The starting design was a 126-residue nanobody set against a DUF1508 domain-containing protein from Pseudomonadota.

Target sequence: MSSKFELFRSPKDNLFYFHLKNSKGEIILQSEGYTTKANCQNGIRSVKKNAALDKAYQTNAKHFSLKSVDNGKIIASSEKYASEELAQKGMAAVKKNAPNAESIDLTVRKRTVKNK

Starting nanobody: QVQLVESGGGLVQAGGSLRLSCAASGRTDSLSAMGWFRQAQGKEREFVATILLRYGLTYYTNSVKGRFTISRDDATNTVYLQMNSLKPEDTAIYYCAAIRKGKAINVKKESDYNYWGQGTQVTVSS

Structure prediction before any mutation:
């Protein structure tokens, strides 16, 4: 029920991506593709570091992006919203929830835990 | 491999408009961004505008905000730069450039761009 990052590998291009989802399961941030899982995990850490910093955001009417203040690289972007007001609410949700969101690696196959 | 071909440059009076096109061919599904740089005579090449291809998010240098619009046609792998309210200071060779997928990107940093077109001249007269 809390916000979470999900790391996955896209079958379309075999690159690693992450989403940040809110407590309703809606995507509020989505990354570019990374060639390695390690770099994608670094992207998640960079979101957590930068998400509280207003200067890390660039707003473009109905969507926004989050940049690293250290190197200016785009870490992740929102989806397009129906309105600028909704985009602002989405940005506030990222600021509030991203620093403490847990990370889930969907590329790891779940295993049945044997009973003792 | 990706090739970029610009078109639409020319001579225009101040206050006028031009639309630049950049057609991408080859492995265009490997691109994360496409955009424009420009180089005026005697100056370093500078960032103008870029669009992120996955999400459609756009970036502009400050001097062109409100006058220039970058857009794309996914069906034709073509990116456009609509340039309105042109000024003599916009006179430059305009280059299309693209960034390959696989890493975090700084859209304003020339060295992050992997592919470049030959350039098209835009001349804005008084």
């Amino acid at each position: 029920m809390s916000s979470k990052f999900e790391l996955f590998r896209s079958p379309k291009d075999n690159l690693f991506y992450f989403h940040l989802k809110n407590s309703k399961g809606e995507i509020i941030l989505q990354s570019e593709g990374y060639t390695t899982k390690a770099n994608c995990q670094n992207g998640i850490r960079s979101v957590k570091k930068n998400a509280a910093l207003d200067k890390a955001y660039q707003t473009n009417a109905k969507h926004f992006s989050l940049k690293s203040v250290d190197n200016g690289k785009i870490i992740a972007s929102s989806e397009k919203y129906a309105s600028e007001e909704l985009a602002q609410k989405g940005m506030a949700a990222v600021k509030k929830n991203a620093p403490n969101a847990e990370s889930i690696d969907l590329t790891v196959r779940k295993r049945t835990v044997k009973n003792k | 491999q990706v090739q970029l071909v610009e078109s639409g440059g020319g001579l225009v009076q101040a206050g006028g408009s031009l639309r630049l096109s950049c057609a991408a061919s080859g492995r265009t599904d490997s691109l994360s961004a496409m955009g424009w740089f420009r180089q005026a005579q005697g100056k370093e090449r500078e960032f103008v505008a870029t669009i992120l291809l996955r999400y459609g998010l756009t970036y502009y240098t400050n001097s062109v905000k409100g006058r220039f619009t970058i857009s794309r046609d996914d069906a034709t792998n073509t990116v456009y730069l609509q340039m309105n309210s042109l000024k003599p200071e916009d006179t430059a060779i305009y280059y299309c450039a693209a960034i390959r997928k696989g890493k975090a990107i700084n859209v304003k940093k020339e060295s992050d761009y992997n592919y470049w077109g030959q350039g098209t001249q835009v001349t804005v007269s008084s």

All structures and binding effects described here were computed, not measured. Residues are numbered sequentially along each chain, without an antibody numbering scheme.

The nanobody gripped the target with two loops. CDR2 lay mostly across strands, with Arg54 against target Tyr17, Tyr55 against target Gln30, Ser31 and Ser77, and Leu57, Thr58 and Tyr59 over the stretch from target Gln58 to Ser65. CDR3 mainly met loops, pairing its backbone with target Gly33, Thr35 and Ile74, while its Lys101 and Asp112 formed salt bridges with target Asp13 and Lys73. Each step was compared with the parent, the best design up to that point.

The first step combined G102R and A104T in CDR3, and predicted affinity fell sharply. Binder Gly102 had made backbone hydrogen bonds with target Gly33 and Thr35, and Ala104 had rested against target Lys73. The variant could not be placed reliably on the target. Larger side chains may have crowded this close approach, though neither edit was tested alone.

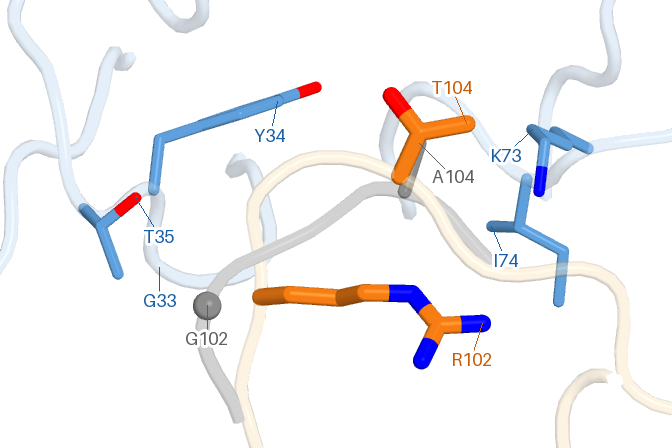
G102R and A104T, laid onto the parent's pose near target Gly33, Thr35 and Lys73, with old side chains gray, new ones orange and target residues blue. Here and below, any dashes link polar atoms that lie close in one sampled model; the description keeps to bonds found in a majority of the models.

With T58Q and A104V, the nanobody was expected to be a much weaker binder. Again no dependable binding mode emerged. Glutamine is longer than the CDR2 threonine that had hydrogen-bonded to target Asn60, and valine adds a branch beside target Lys73, so either could have disturbed the fit.

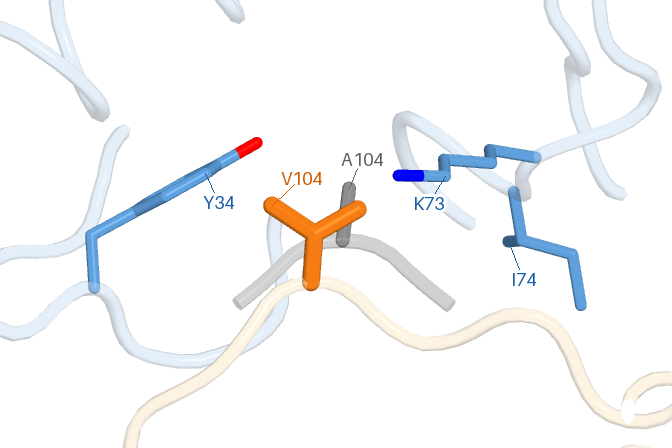
A104V beside target Tyr34, Lys73 and Ile74.

Next came L57Y and D112Y, which were expected to hurt considerably. Binder Tyr57 kept the leucine's neighbors, added target Gln58 and Phe64, and hydrogen-bonded to the Gln58 backbone. Binder Tyr112 still touched target Lys73 but could not form the aspartate's salt bridge, and binder Tyr55 left target Ser77. These losses may have outweighed the wider contact.

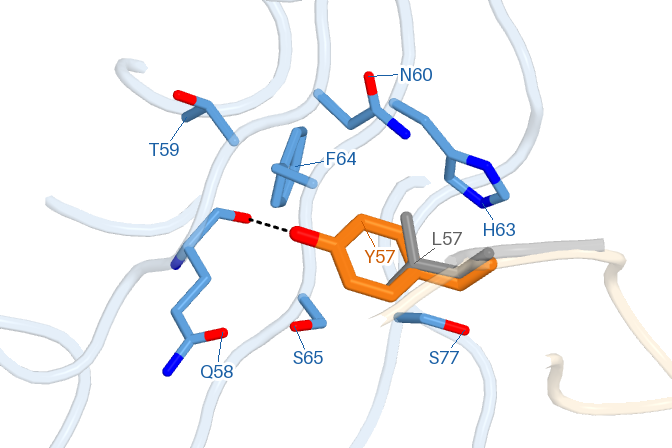
L57Y among target Gln58, Asn60, His63, Phe64 and Ser65.

Pairing G56P with L57T in CDR2 lowered predicted affinity steeply. Binder Leu57 had covered target Asn60, His63 and Ser65, whereas the shorter threonine reached only His63. Proline lost the glycine's faint contact with target His63, and binder Tyr55 let go of target Ser31. A stiffer backbone and a shorter side chain plausibly compromised the loop's fit.

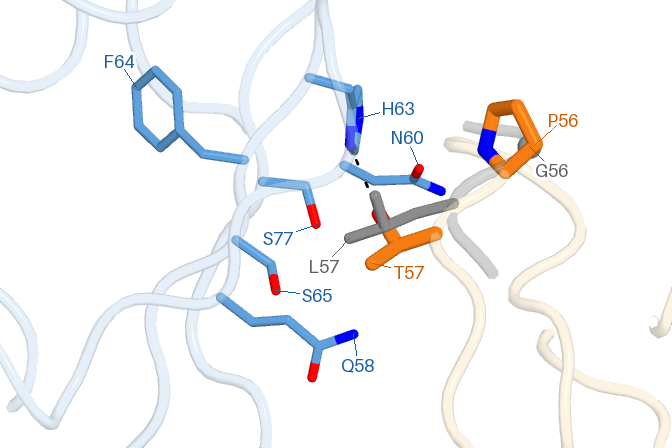
L57T and G56P near target Asn60, His63 and Ser65.

R54F and A104N gave a design expected to bind more weakly. Binder Arg54 had both lain against target Tyr17 and hydrogen-bonded to it, but phenylalanine found no lasting partner. Binder Asn104 stayed on target Lys73 and gained a hydrogen bond to Tyr34, while binder Leu52 and Tyr55 lost their contacts with target Ile74 and Ser77. The new bond apparently did not repay the losses.

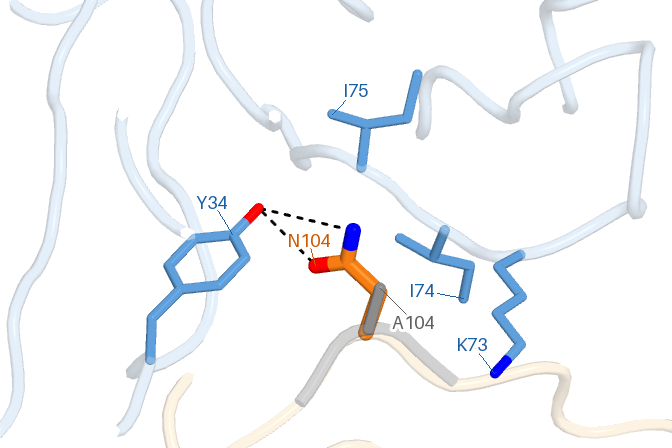
A104N next to target Tyr34 and Lys73.

A large drop in predicted affinity followed L57S and G102L. The complex had no trustworthy arrangement. Serine offered little of the surface that binder Leu57 had spread over the target's strands, and leucine added bulk where binder Gly102 had met the backbone of target Gly33 and Thr35. Both were plausible liabilities.

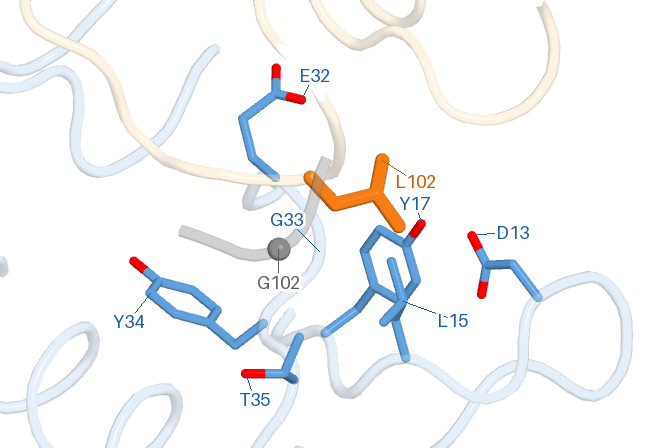
G102L, laid onto the parent's pose near target Gly33, Tyr34 and Thr35.

The CDR2 edits Y55K and T58A were expected to hurt. Binder Lys55 retained contact with target Gln30 and Ser77 and formed a salt bridge with Glu32, but lost the tyrosine's hold on Ser31. Binder Ala58 bonded to target Asn60 through its backbone, having no hydroxyl to offer. An exposed salt bridge often earns little, which may be why this one did not compensate.

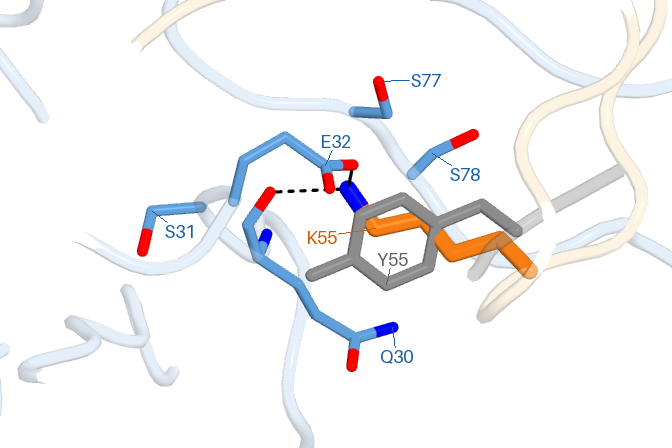
Y55K among target Gln30, Ser31, Glu32 and Ser77.

Introducing two tryptophans, L52W and A104W, produced a far weaker predicted binder. Binder Leu52 and Ala104 had sat against neighboring target residues, Ile74 and Lys73. No convincing complex was found, suggesting that this loop could not accommodate one or both large rings.

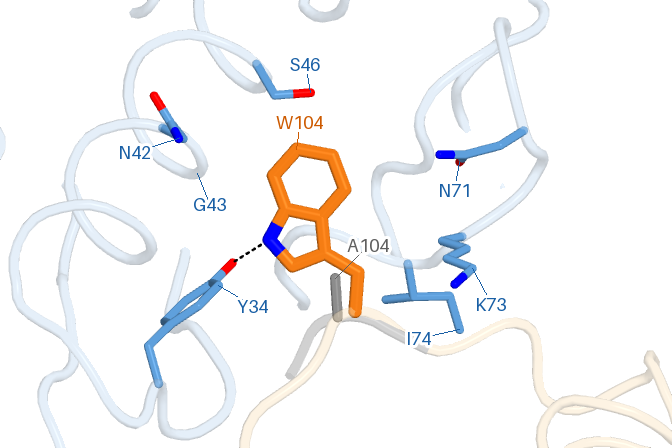
A104W near target Tyr34, Asn71, Lys73 and Ile74.

Under L52R and Y59W, predicted affinity fell a long way. The variant's position on the target was uncertain. Arginine brought charge to a CDR2 site that had touched the hydrophobic target Ile74, while tryptophan enlarged the ring that had hydrogen-bonded to target Ser65. Their effects could not be separated.

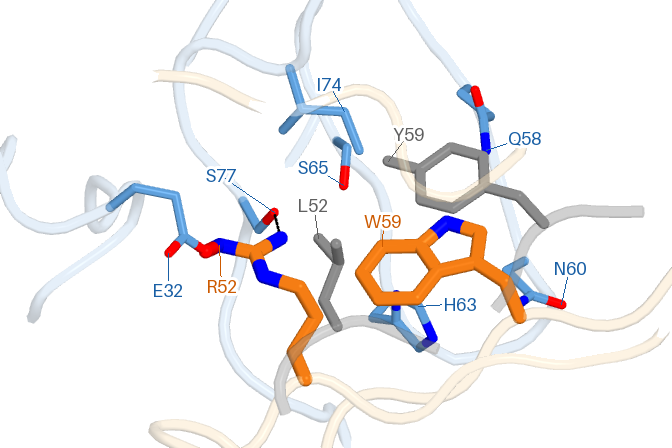
Y59W and L52R near target Gln58, Ser65 and Ile74.

Y55L together with G102L was expected to hurt badly. Leucine could not reproduce the hydrogen bond from binder Tyr55 to target Ser31, but with no reliable complex its contacts were unknown. Every replacement of binder Gly102 had now ended this way, casting suspicion on that edit.

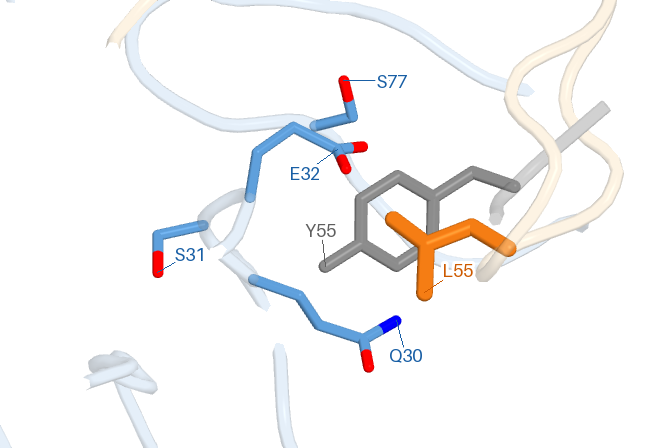
Y55L beside target Gln30, Ser31 and Ser77.

The CDR3 pair A104F and I105R was expected to weaken binding greatly. The nanobody moved to a different pose, leaving behind these positions' bonds to target Lys73 and Ile74. Binder Phe104 instead met target Glu26, Ile28, Tyr81 and Gly90, while Arg105 paired with the backbone of target Ile27 and formed a salt bridge with Glu79. These contacts seemed a poor substitute for the original ones.

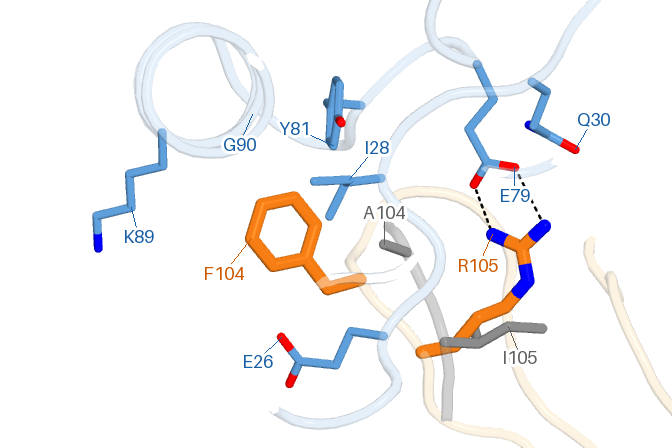
A104F and I105R near target Glu26, Ile28, Glu79 and Tyr81, with the parent laid onto the new pose.

When Y55L was combined with I105F, predicted affinity rose. Binder Leu55 kept target Gln30 and Ser77 but gave up Ser31, and binder Arg54 now hydrogen-bonded to Gln30 and the Ser31 backbone. In CDR3, Phe105 preserved the backbone pairing with target Ile74 and laid its ring against Glu32. Binder Thr58 also gained a backbone bond to target Asn60. The smaller leucine may have given the arginine room, though the gain belonged to the pair. This design became the parent, and its tolerance of Y55L pointed further to G102L as the earlier problem.

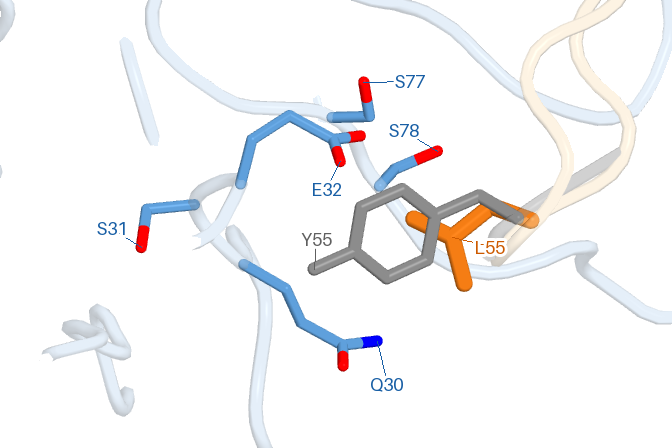
Y55L near target Gln30, Ser31, Glu32 and Ser77.

From that parent, Y59T and F105V yielded a design expected to be a stronger binder. Binder Thr59 only grazed target Gln58, surrendering the tyrosine's contacts with Ile74 and Ser65. Binder Val105 kept its backbone bond to target Ile74 but left Glu32. Elsewhere, binder Ala104 and Val107 settled against target Tyr34 and Ile74, while Leu55 lost target Ser77 and Gly102 lost a bond to target Thr35. The contacts did not clearly explain the gain. Both edits were carried forward.

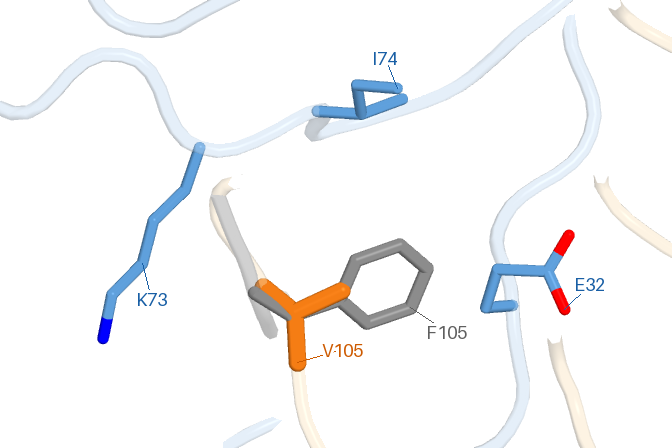
F105V beside target Glu32, Lys73 and Ile74.

T59N and K103L then cut predicted affinity heavily. Binder Asn59 gained a hydrogen bond to target Gln58, but Leu103 lost the lysine's backbone pairing with target Gly33 and merely brushed Gly33 and Asn39. Leucine has the same backbone groups, so the loss suggested a shift in CDR3, perhaps from a hydrophobic side chain in polar surroundings.

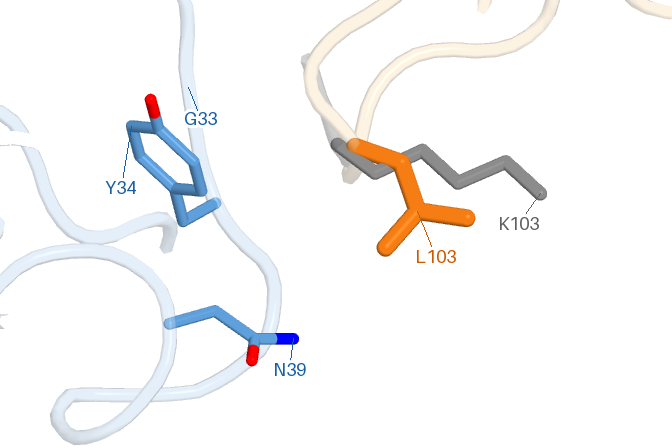
K103L near target Gly33, Tyr34 and Asn39.

Combining the CDR1 edit S32E with K103L was expected to hurt severely. No stable placement was obtained. Binder Ser32 had been just within reach of the target's Glu32, so a glutamate there risked repulsion. K103L had also been in the preceding variant, however, leaving the cost of the charge uncertain.

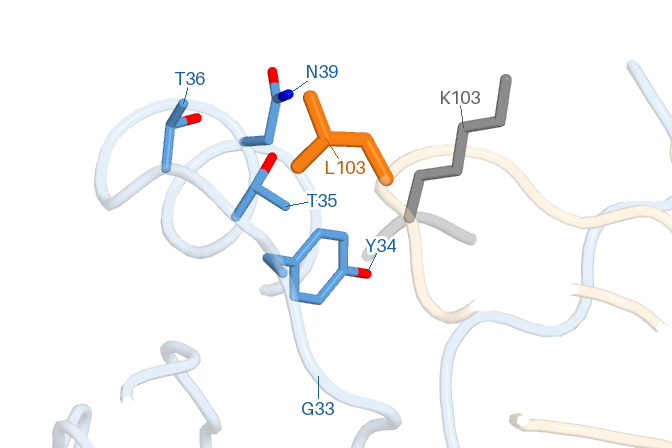
K103L, laid onto the parent's pose near target Gly33, Thr35 and Asn39.

With L57M and V105F, predicted affinity increased. In the parent, binder Leu57 touched target His63 and Ser65, whereas methionine stretched across target Gln58, Thr59, Asn60, His63 and Phe64. Its flexible, unbranched chain probably suited this strand surface. The restored binder Phe105 lay against target Glu32 and Ile74 and kept its backbone bond. Binder Leu55 regained target Ser77 and Gly102 regained its bond to target Thr35, although Lys103 and Ala104 released target Gly33 and Tyr34. Both edits passed into the new parent.

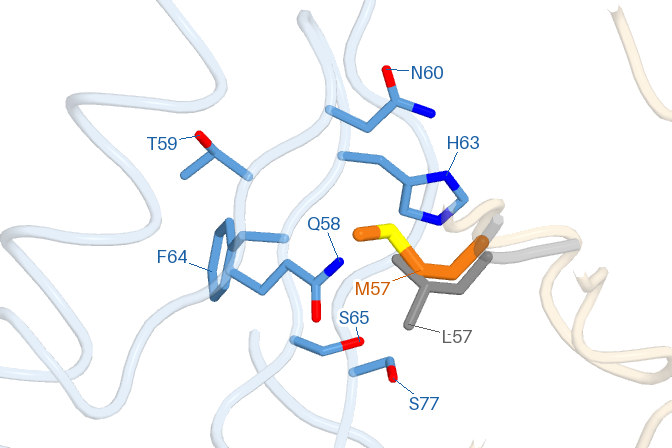
L57M across target Gln58, Thr59, Asn60, His63 and Phe64.

T58L and K101E made for a much weaker expected binder. Binder Thr58 had held target Asn60 through both side chain and backbone, while leucine hardly reached it. Binder Glu101 still lay against target Leu15, but put a negative charge beside Asp13 where lysine had formed a salt bridge. Lost hydrogen bonds and charge repulsion probably both contributed.

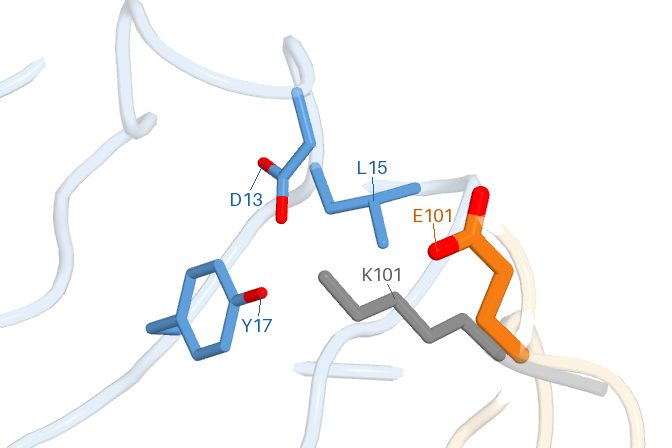
K101E beside target Asp13, Leu15 and Tyr17.

Placing tyrosines in CDR1 and CDR2, S32Y and G56Y, reduced predicted affinity drastically. Binder Ser32 and Gly56 had only skimmed target Glu32 and His63, and the variant could not be positioned with any certainty. Light contact evidently need not mean spare room, and the glycine may also have been shaping its loop.

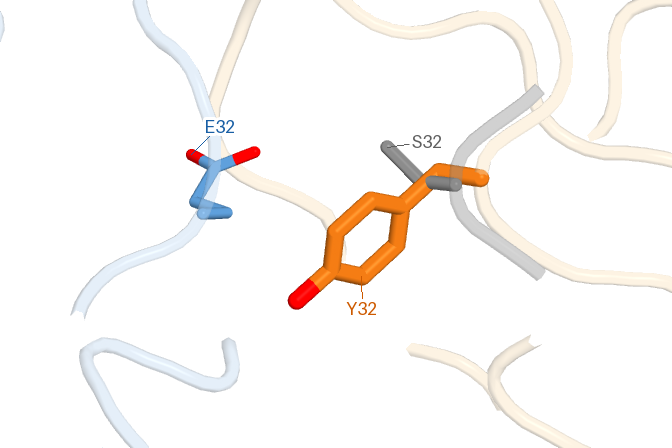
S32Y near target Glu32.

The best design overall came from the L57M and V105F step. It differed from the start by Y55L, L57M, Y59T and I105F, and was predicted to bind far more strongly, with a confidently modelled interface.

Final nanobody: QVQLVESGGGLVQAGGSLRLSCAASGRTDSLSAMGWFRQAQGKEREFVATILLRLGMTTYTNSVKGRFTISRDDATNTVYLQMNSLKPEDTAIYYCAAIRKGKAFNVKKESDYNYWGQGTQVTVSS

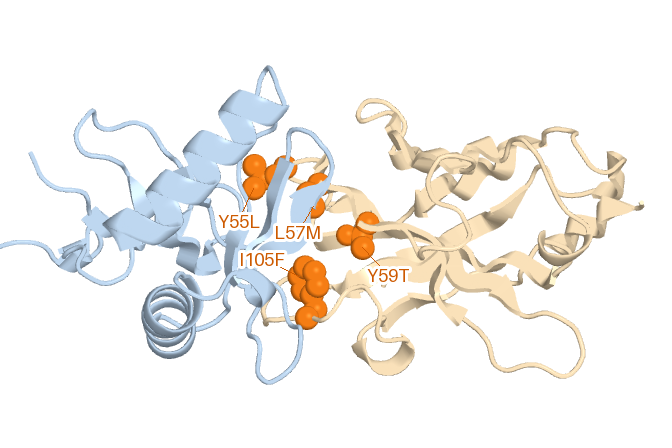
The final complex, with the target pale blue, the binder pale orange and side chains that differ from the start as orange spheres.

Because edits always came in pairs, the preferences at individual positions remain inferences. In CDR2, the predictions favor Arg54 for its reach to target Tyr17, Gln30 and Ser31, a medium hydrophobic residue such as leucine at 55, and a flexible methionine at 57 spanning target Gln58 to Phe64. Small hydroxyl-bearing threonines suit binder positions 58 and 59, where the final model had them hydrogen-bonded to target Asn60 and Gln58.

In CDR3, they favor a positive Lys101 facing target Asp13, glycine at 102 for backbone pairing with target Gly33 and Thr35, and alanine at 104 against target Lys73. Position 105 should be hydrophobic and keep its backbone bond to target Ile74, with phenylalanine also covering Glu32. Binder Asn106, never edited, holds target Asn71 to Lys73.

The predictions argue against enlarging binder positions 102 and 104, shortening 57, replacing Gly56 or putting leucine at 103. They also disfavor bulky replacements at binder positions 32 and 52, negative charge facing target Asp13, and giving up the aspartate at binder position 112 that began opposite target Lys73.